Tuning a nanobody against a bacterial phosphoserine phosphatase

The nanobody covers a patch of bacterial phosphoserine phosphatase where helices meet a short loop and a strand. Arginines and acidic side chains lie there among a proline and leucines, offering both charged and nonpolar surface. Every structure and outcome here is a computer prediction, and none has been measured.

Target sequence: MRTAYCFDLDGTLTRQELLPLIASSVGLEDEIEVLTQATIDGFLPFDKSFKLRVRLLRDANLEWIHSALRQQVELDPHIQAFISARPRQCFVVTGNLDLWVEPVLERLGVRSFTSRARMRDGCLEGVEEILHKGDAVTSLRGEFERIVAVGEGMNDVPMFEAADLRVAYGGVHVPNRVLTGLSDFVVHEGEALCRLLNML

Starting nanobody: QVQLVESGGGLVQVGGSLRLSCVVSGSVFSTGPIGWYRQAPGKRREMVADILFGGDAEYAGSVKGRFTISRDNAKKTSYLQMNNVKPEDTGVYYCRLENYRSYWGQGTQVTVSS

Modelled complex:
């Protein structure tokens, strides 16, 4: 049975949330946090909030962002080993912007689904497309018979709804309660996650 | 706007070698697989090789051991080294970048002659 393993990036594969690191690398952490909190509190739709956050960071120095991500992002070594053993079966599924997270995706080295930057003349102009995680999973059905989703946050619900098996991962943050309610398994350490994924 | 431009095609004798290049420009950082496909007259376009962002490569059975795919992520370029070419390698070679969407180049002609 050909199985795909789809991983959320922030707080699943990484120990850090990436957008705050991106914002702090260019001195905009407070501004980005205000928009993030307004989105969490329900005052802004996610799509509008994400576009506004990209706009605030539009002119940020990309090399500073990439340098900060290379230096500060920690990946779980057990999950990295699992992915490295199965590079054609593992996928990163992230709502984050492809332009910003490229260095982290390079370290993982597998296929990824991201929100896409709109570029003009080598500069960030805005958001071309915001990723719907359910669509990403659905797109793999032609290639894979079984899809396992791994995530922790509310934004992973669409991915979980599209998958065959759902694993809530609590190795970094406490998993969202709605997500754990949809999950077939809940694990709290990277090694335990990989043992589970090997048995599936 | 994403553009893929292939180059390096041309006439090559049986048993010879040719190197194709594909440059990705116009924006999107190419974190997805880059692949090479070919289409002979009257046949379907078929995969020749592809390479993940991290360097893991796969090949069609008909070219294993003769062709080598590589990529230079800093230059946003993929290379297809074609060695010991055969008449059945004749066709138009297309570069593909696949992220959430597929992007294709216009193709470069490779003709293998005796």
């Amino acid at each position: 049975m050909r199985t795909a393993y789809c991983f959320d990036l922030d707080g699943t594969l990484t120990r850090q949330e990436l957008l705050p690191l991106i914002a702090s690398s260019v001195g905009l952490e407070d501004e980005i946090e205000v928009l993030t909190q307004a989105t969490i509190d329900g005052f802004l739709p996610f799509d509008k909030s994400f576009k506004l956050r990209v706009r605030l960071l539009r002119d940020a120095n990309l090399e500073w962002i990439h340098s900060a991500l290379r230096q500060q992002v920690e990946l779980d070594p057990h999950i990295q080993a699992f992915i490295s053993a199965r590079p054609r079966q593992c996928f990163v599924v992230t709502g984050n912007l492809d332009l910003w997270v490229e260095p982290v995706l390079e370290r993982l080295g597998v296929r990824s689904f991201t929100s896409r930057a709109r570029m003009r003349d080598g500069c960030l102009e805005g958001v071309e497309e915001i990723l719907h995680k359910g669509d990403a999973v659905t797109s793999l059905r032609g290639e894979f018979e079984r899809i396992v989703a791994v995530g922790e946050g509310m934004n992973d619900v669409p991915m979980f709804e599209a998958a065959d098996l759902r694993v809530a991962y609590g190795g970094v943050h406490v998993p969202n309660r709605v997500l754990t309610g949809l999950s077939d398994f809940v694990v709290h350490e990277g090694e335990a996650l990989c043992r589970l994924l090997n048995m599936l | 706007q994403v553009q893929l431009v292939e180059s390096g095609g041309g006439l090559v004798q049986v048993g010879g070698s040719l190197r194709l290049s594909c440059v990705v420009s116009g924006s999107v950082f190419s974190t997805g697989p880059i692949g090479w496909y070919r289409q002979a007259p009257g046949k379907r376009r078929e995969m020749v090789a592809d390479i993940l962002f991290g360097g893991d490569a796969e090949y069609a059975g008909s070219v294993k051991g003769r062709f080598t795919i590589s990529r230079d992520n800093a230059k946003k370029t993929s290379y297809l080294q074609m060695n010991n070419v055969k008449p059945e390698d004749t066709g138009v070679y297309y570069c593909r970048l696949e992220n959430y969407r597929s992007y294709w180049g216009q193709g470069t002609q490779v003709t293998v002659s005796s």

Residues are numbered sequentially along each chain, without an antibody numbering scheme, and all substitutions are in the binder. At the start, its CDR2 loop makes most of the contacts. Asp50, Asp56 and Glu58 form salt bridges with target Arg88, while Leu52 and Phe53 supply nonpolar contact. Each candidate is built on the running best and compared with it.

The first candidate, L52W+D56F, is predicted to destabilize the complex. Originally, binder Leu52 rests against target Pro87, Arg88 and Arg111, and Asp56 pairs with Arg88. The variant has no reliable pose, so its contacts are unknown. Crowding by tryptophan or the loss of a charge could be responsible.

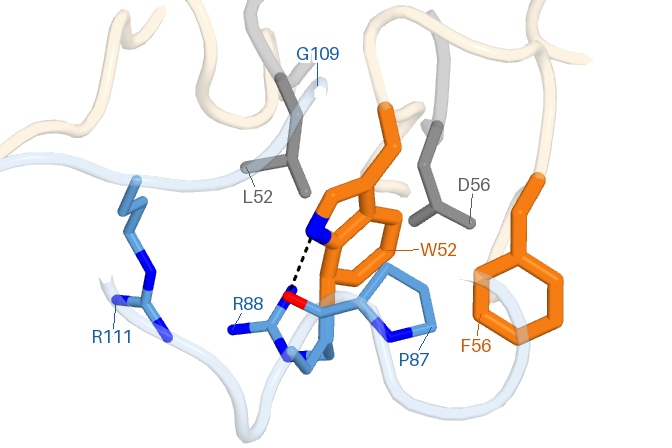
L52W+D56F near target Pro87, Arg88, Gly109 and Arg111, with old side chains in gray, new ones in orange and target residues in blue. The close-ups each come from a single predicted structure, whose polar contacts are dashed; the text follows the consensus of the predictions, so the two can differ.

With D50E+G54N, predicted stability falls. Binder Asp50 starts in a salt bridge with target Arg88, and Gly54 makes a backbone hydrogen bond to target Gly109. Glutamate keeps the charge but reaches farther, and asparagine adds bulk where there was no side chain. Either might disturb the loop, but no dependable pose shows how.

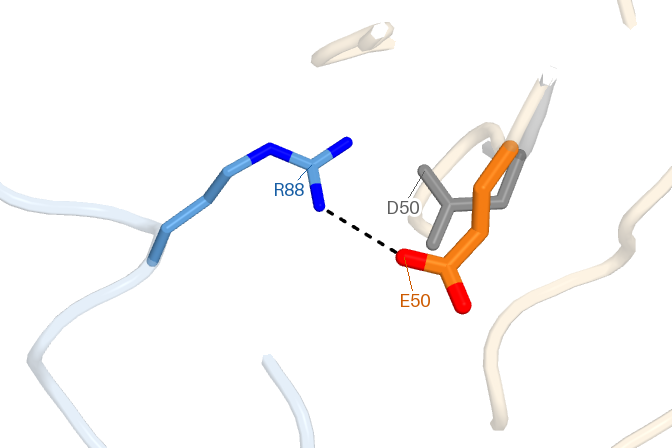
D50E beside target Arg88.

I51Y+L52M is also expected to destabilize the complex, and its placement is uncertain. Binder Ile51 only grazes target Arg88, so it may matter more for supporting CDR2. Methionine at 52 remains nonpolar but changes the shape offered to the target.

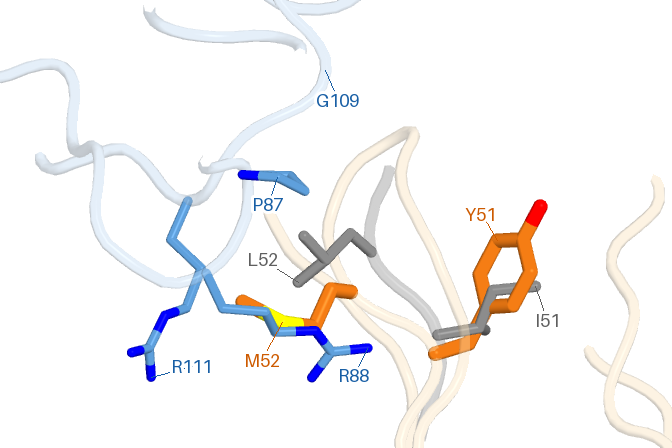
I51Y+L52M laid onto the earlier pose, near target Pro87, Arg88, Gly109 and Arg111.

For D50Y+Y100W, the prediction is a less stable complex, again without a trustworthy pose. Tyrosine cannot reproduce the salt bridge from binder Asp50 to target Arg88, a plausible cost. Tyr100, in CDR3, has only a faint contact with target Glu129 to lose.

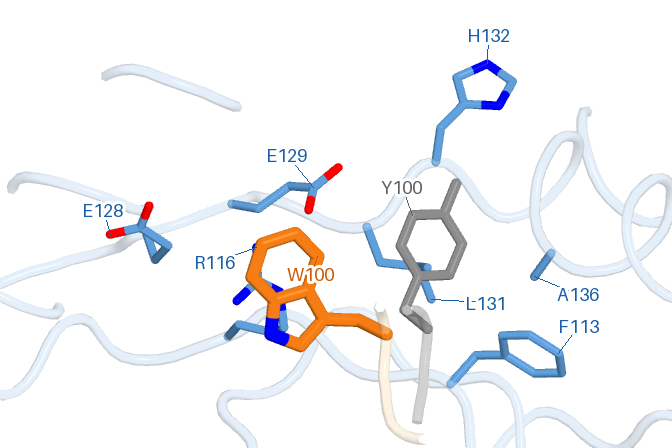
Y100W laid onto the earlier pose, with target residues including Phe113, Arg116 and Glu129.

I51D+E58Q is predicted to destabilize the complex. Glutamine removes the charge that binder Glu58 pairs with target Arg88, while aspartate puts a charge at the formerly hydrophobic position 51. With the pose unresolved, their effects cannot be separated.

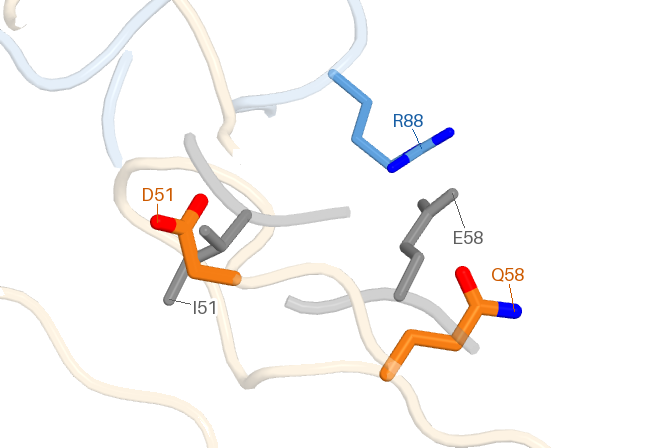
I51D+E58Q beside target Arg88.

F29Y+L52I lowers computed stability and leaves the docking uncertain. Binder Phe29, in CDR1, lies against target Leu99, where tyrosine would bring a polar hydroxyl. Isoleucine branches closer to the backbone than Leu52 and may fit the surface differently. The starting design remains the running best.

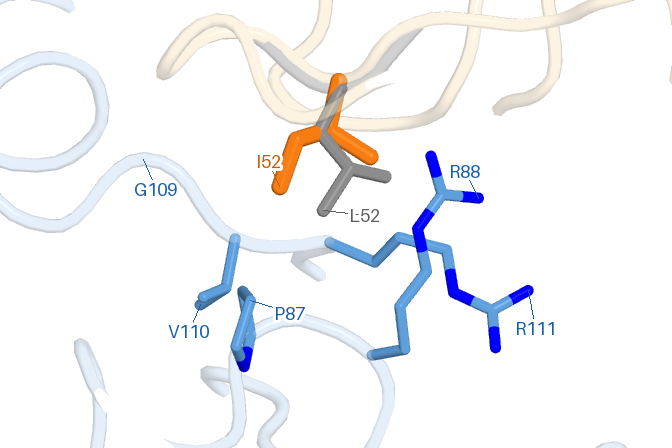
L52I laid onto the earlier pose, among target Pro87, Arg88, Gly109, Val110 and Arg111.

F29S+D56S is predicted to stabilize the complex. Binder position 29 gives up target Leu99 and just brushes Asp98. Ser56 keeps the contact with target Pro87 and the backbone hydrogen bond to Arg88, replacing the salt bridge with a hydrogen bond. With Asp50 and Glu58 nearby, Arg88 may have enough acidic partners already. Neither substitution can claim the gain alone, and both enter the running best.

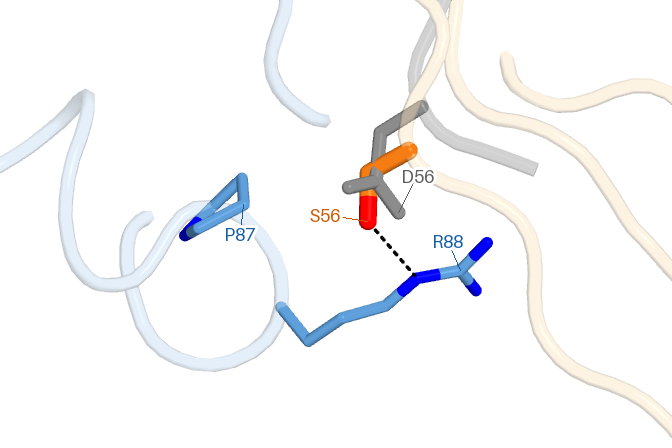
D56S beside target Pro87 and Arg88.

S56Y is predicted to stabilize the complex greatly. Binder Tyr56 loses serine's extra hydrogen bond to target Arg88 but keeps the backbone one, and its ring spreads across Ser84, Pro87 and Gly109. Elsewhere, binder Phe53 regains contact with target Glu102 and Leu105, and framework Asn73 gains a hydrogen bond to Glu106. The broad ring seems to cover surface that serine leaves open and to seat the whole loop better. This hints that the trouble with L52W+D56F came from tryptophan, though phenylalanine was never tried alone. Tyr56 is carried forward.

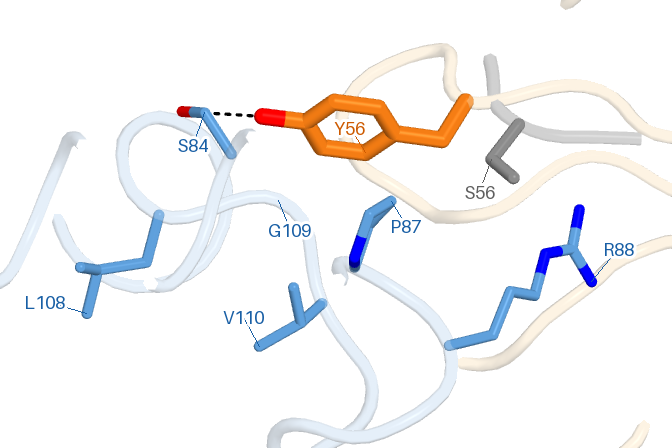
S56Y among target Ser84, Pro87, Arg88, Leu108, Gly109 and Val110.

L52V is predicted to destabilize the complex severely. The shorter valine touches target Pro87 but no longer reaches Arg88 or Arg111. The pose shifts, parting binder Ser29 from target Asp98, and Thr31 and Phe53 from Glu102. Every replacement of Leu52 so far has come with a predicted loss, and this isolated one suggests that leucine's length and shape help position the nanobody.

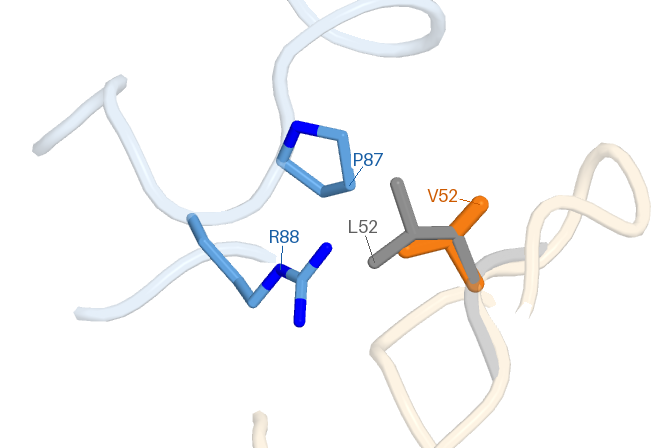
L52V near target Pro87 and Arg88, with the old binder laid onto the new pose.

S29G makes the modelled complex less stable. Binder Ser29 sits against target Asp98 in the running best, whereas glycine only skims Glu102. Binder Phe53 picks up target Gly109 but leaves Glu102 and Leu105, and Tyr56 leaves Ser84. Glycine's flexibility may loosen CDR1 enough to unsettle the neighboring loop.

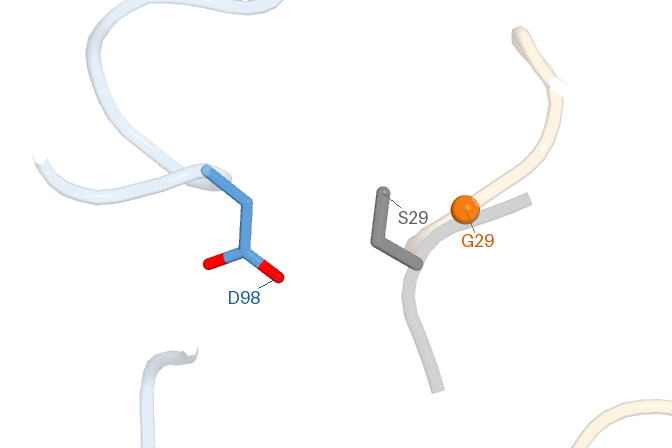
S29G beside target Asp98.

A large destabilization is predicted for S29K+A57E. Lysine might seem a natural partner for target Asp98, which binder Ser29 contacts, but no credible pose emerges to show such a pairing. Binder Ala57 has only marginal contact with target Arg88, so the old contacts do little to explain the size of the loss.

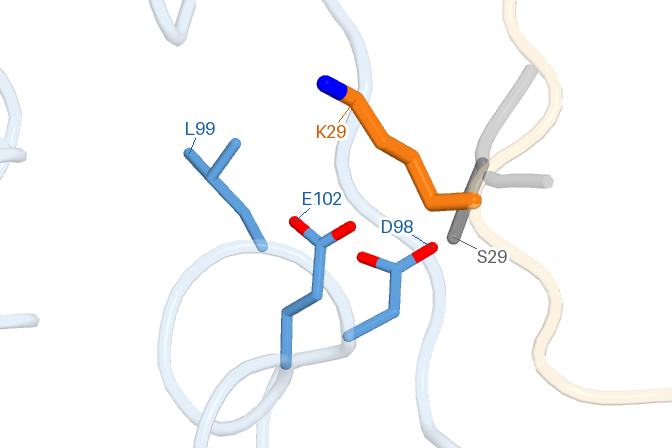
S29K near target Asp98, Leu99 and Glu102.

S29F+S102D leaves predicted stability essentially unchanged. The restored binder Phe29 trades target Asp98 for the nonpolar Leu99 and Met119, while binder position 102 makes no lasting contact as either residue. Position 29 apparently has two comparable ways to meet the target. The running best keeps both serines.

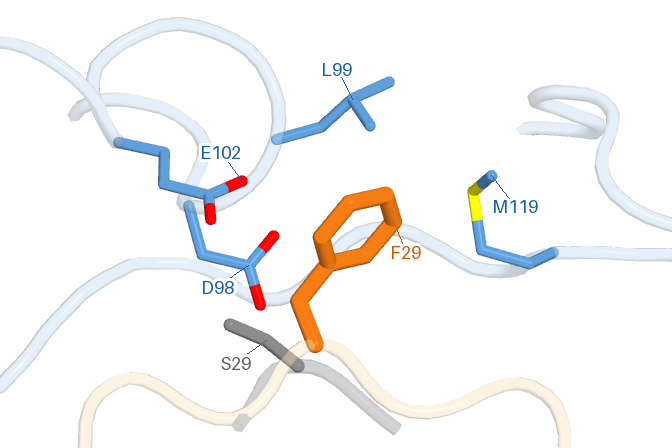
S29F among target Asp98, Leu99, Glu102 and Met119.

A57E+Y100H is predicted to stabilize the complex. In the running best, binder Tyr100 hydrogen bonds to target Thr114 and leans on Arg116, and the smaller histidine keeps only the Arg116 contact. Glu57, like alanine, scarcely meets target Arg88. These contacts do not explain the gain, although longer-range attraction between glutamate and arginine may contribute. Both substitutions are carried forward, and the tolerance of Glu57 here makes lysine the likelier problem in S29K+A57E.

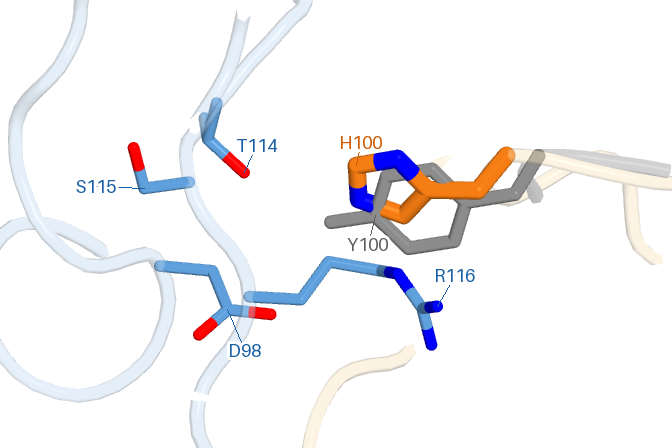
Y100H near target Asp98, Thr114, Ser115 and Arg116.

With F53W, the complex is expected to be far less stable. Tryptophan meets the same target residues as binder Phe53: Glu102, Leu105 and Glu106. The losses lie elsewhere, as binder Ser29 leaves target Asp98, Tyr56 leaves Gly109, and Asn73 loses its hydrogen bond to Glu106. The larger ring probably props the binder away from these partners.

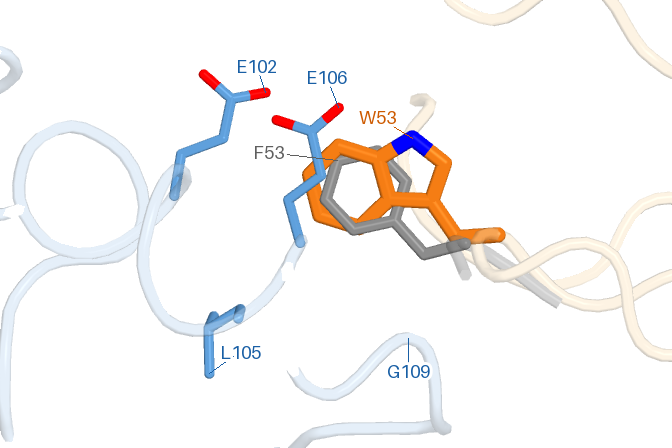
F53W against target Glu102, Leu105, Glu106 and Gly109.

V28F+E57Q is predicted neither to stabilize nor to destabilize the complex appreciably. Binder Val28 has no consistent target contact, whereas phenylalanine reaches Leu62, Leu99 and Met119. Gln57 stays at the fringe of target Arg88. The new hydrophobic contact may add little, or the lost charge may offset it. Neither substitution is kept.

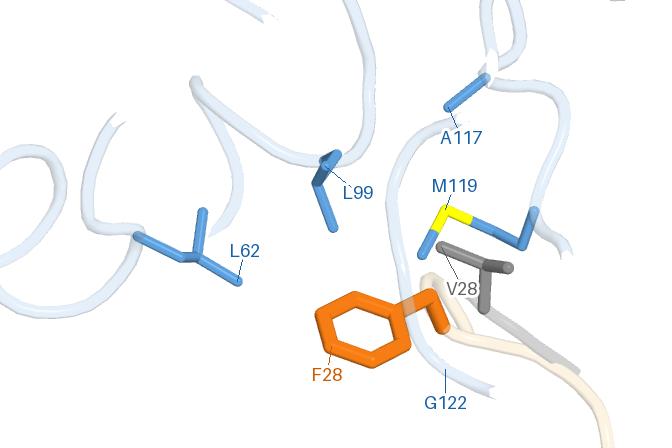
V28F near target Leu62, Leu99, Ala117, Met119 and Gly122.

The best design overall is the start with F29S+D56Y+A57E+Y100H. It is predicted to form a much more stable complex, and its interface is modelled with confidence.

Final nanobody: QVQLVESGGGLVQVGGSLRLSCVVSGSVSSTGPIGWYRQAPGKRREMVADILFGGYEEYAGSVKGRFTISRDNAKKTSYLQMNNVKPEDTGVYYCRLENHRSYWGQGTQVTVSS

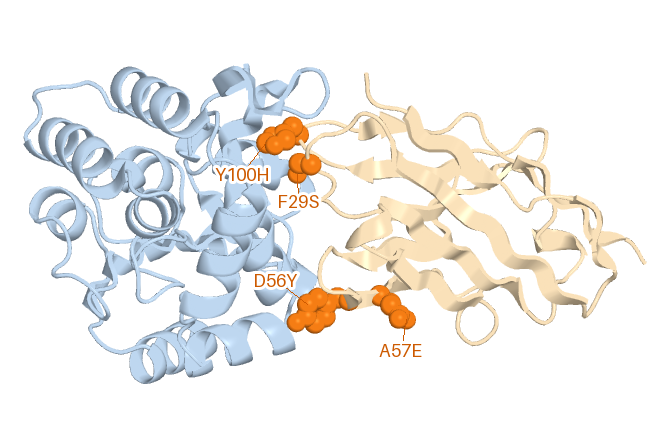
The whole final complex, with the target in pale blue, the binder in pale orange and side chains that differ from the start as orange spheres.

Against this target, the predictions favor an interface carried by CDR2. They favor leucine at binder position 52 against target Pro87, Arg88 and Arg111, phenylalanine at 53 against the helix bearing Glu102, Leu105 and Glu106, and tyrosine at 56 across Ser84, Pro87 and Gly109. Binder Asp50 and Glu58 supply negative charge to target Arg88, Gly54 bonds to the backbone of Gly109, and Ile51 may support the loop. Keeping these four is the cautious choice, though they were changed only in pairs of substitutions.

At the edges, the predictions accept serine or phenylalanine at binder position 29 and favor Glu57 together with His100. They argue against shortening or reshaping Leu52, enlarging Phe53, and placing glycine or probably lysine at 29. Added bulk is favored where it covers open surface while the surrounding contacts stay seated.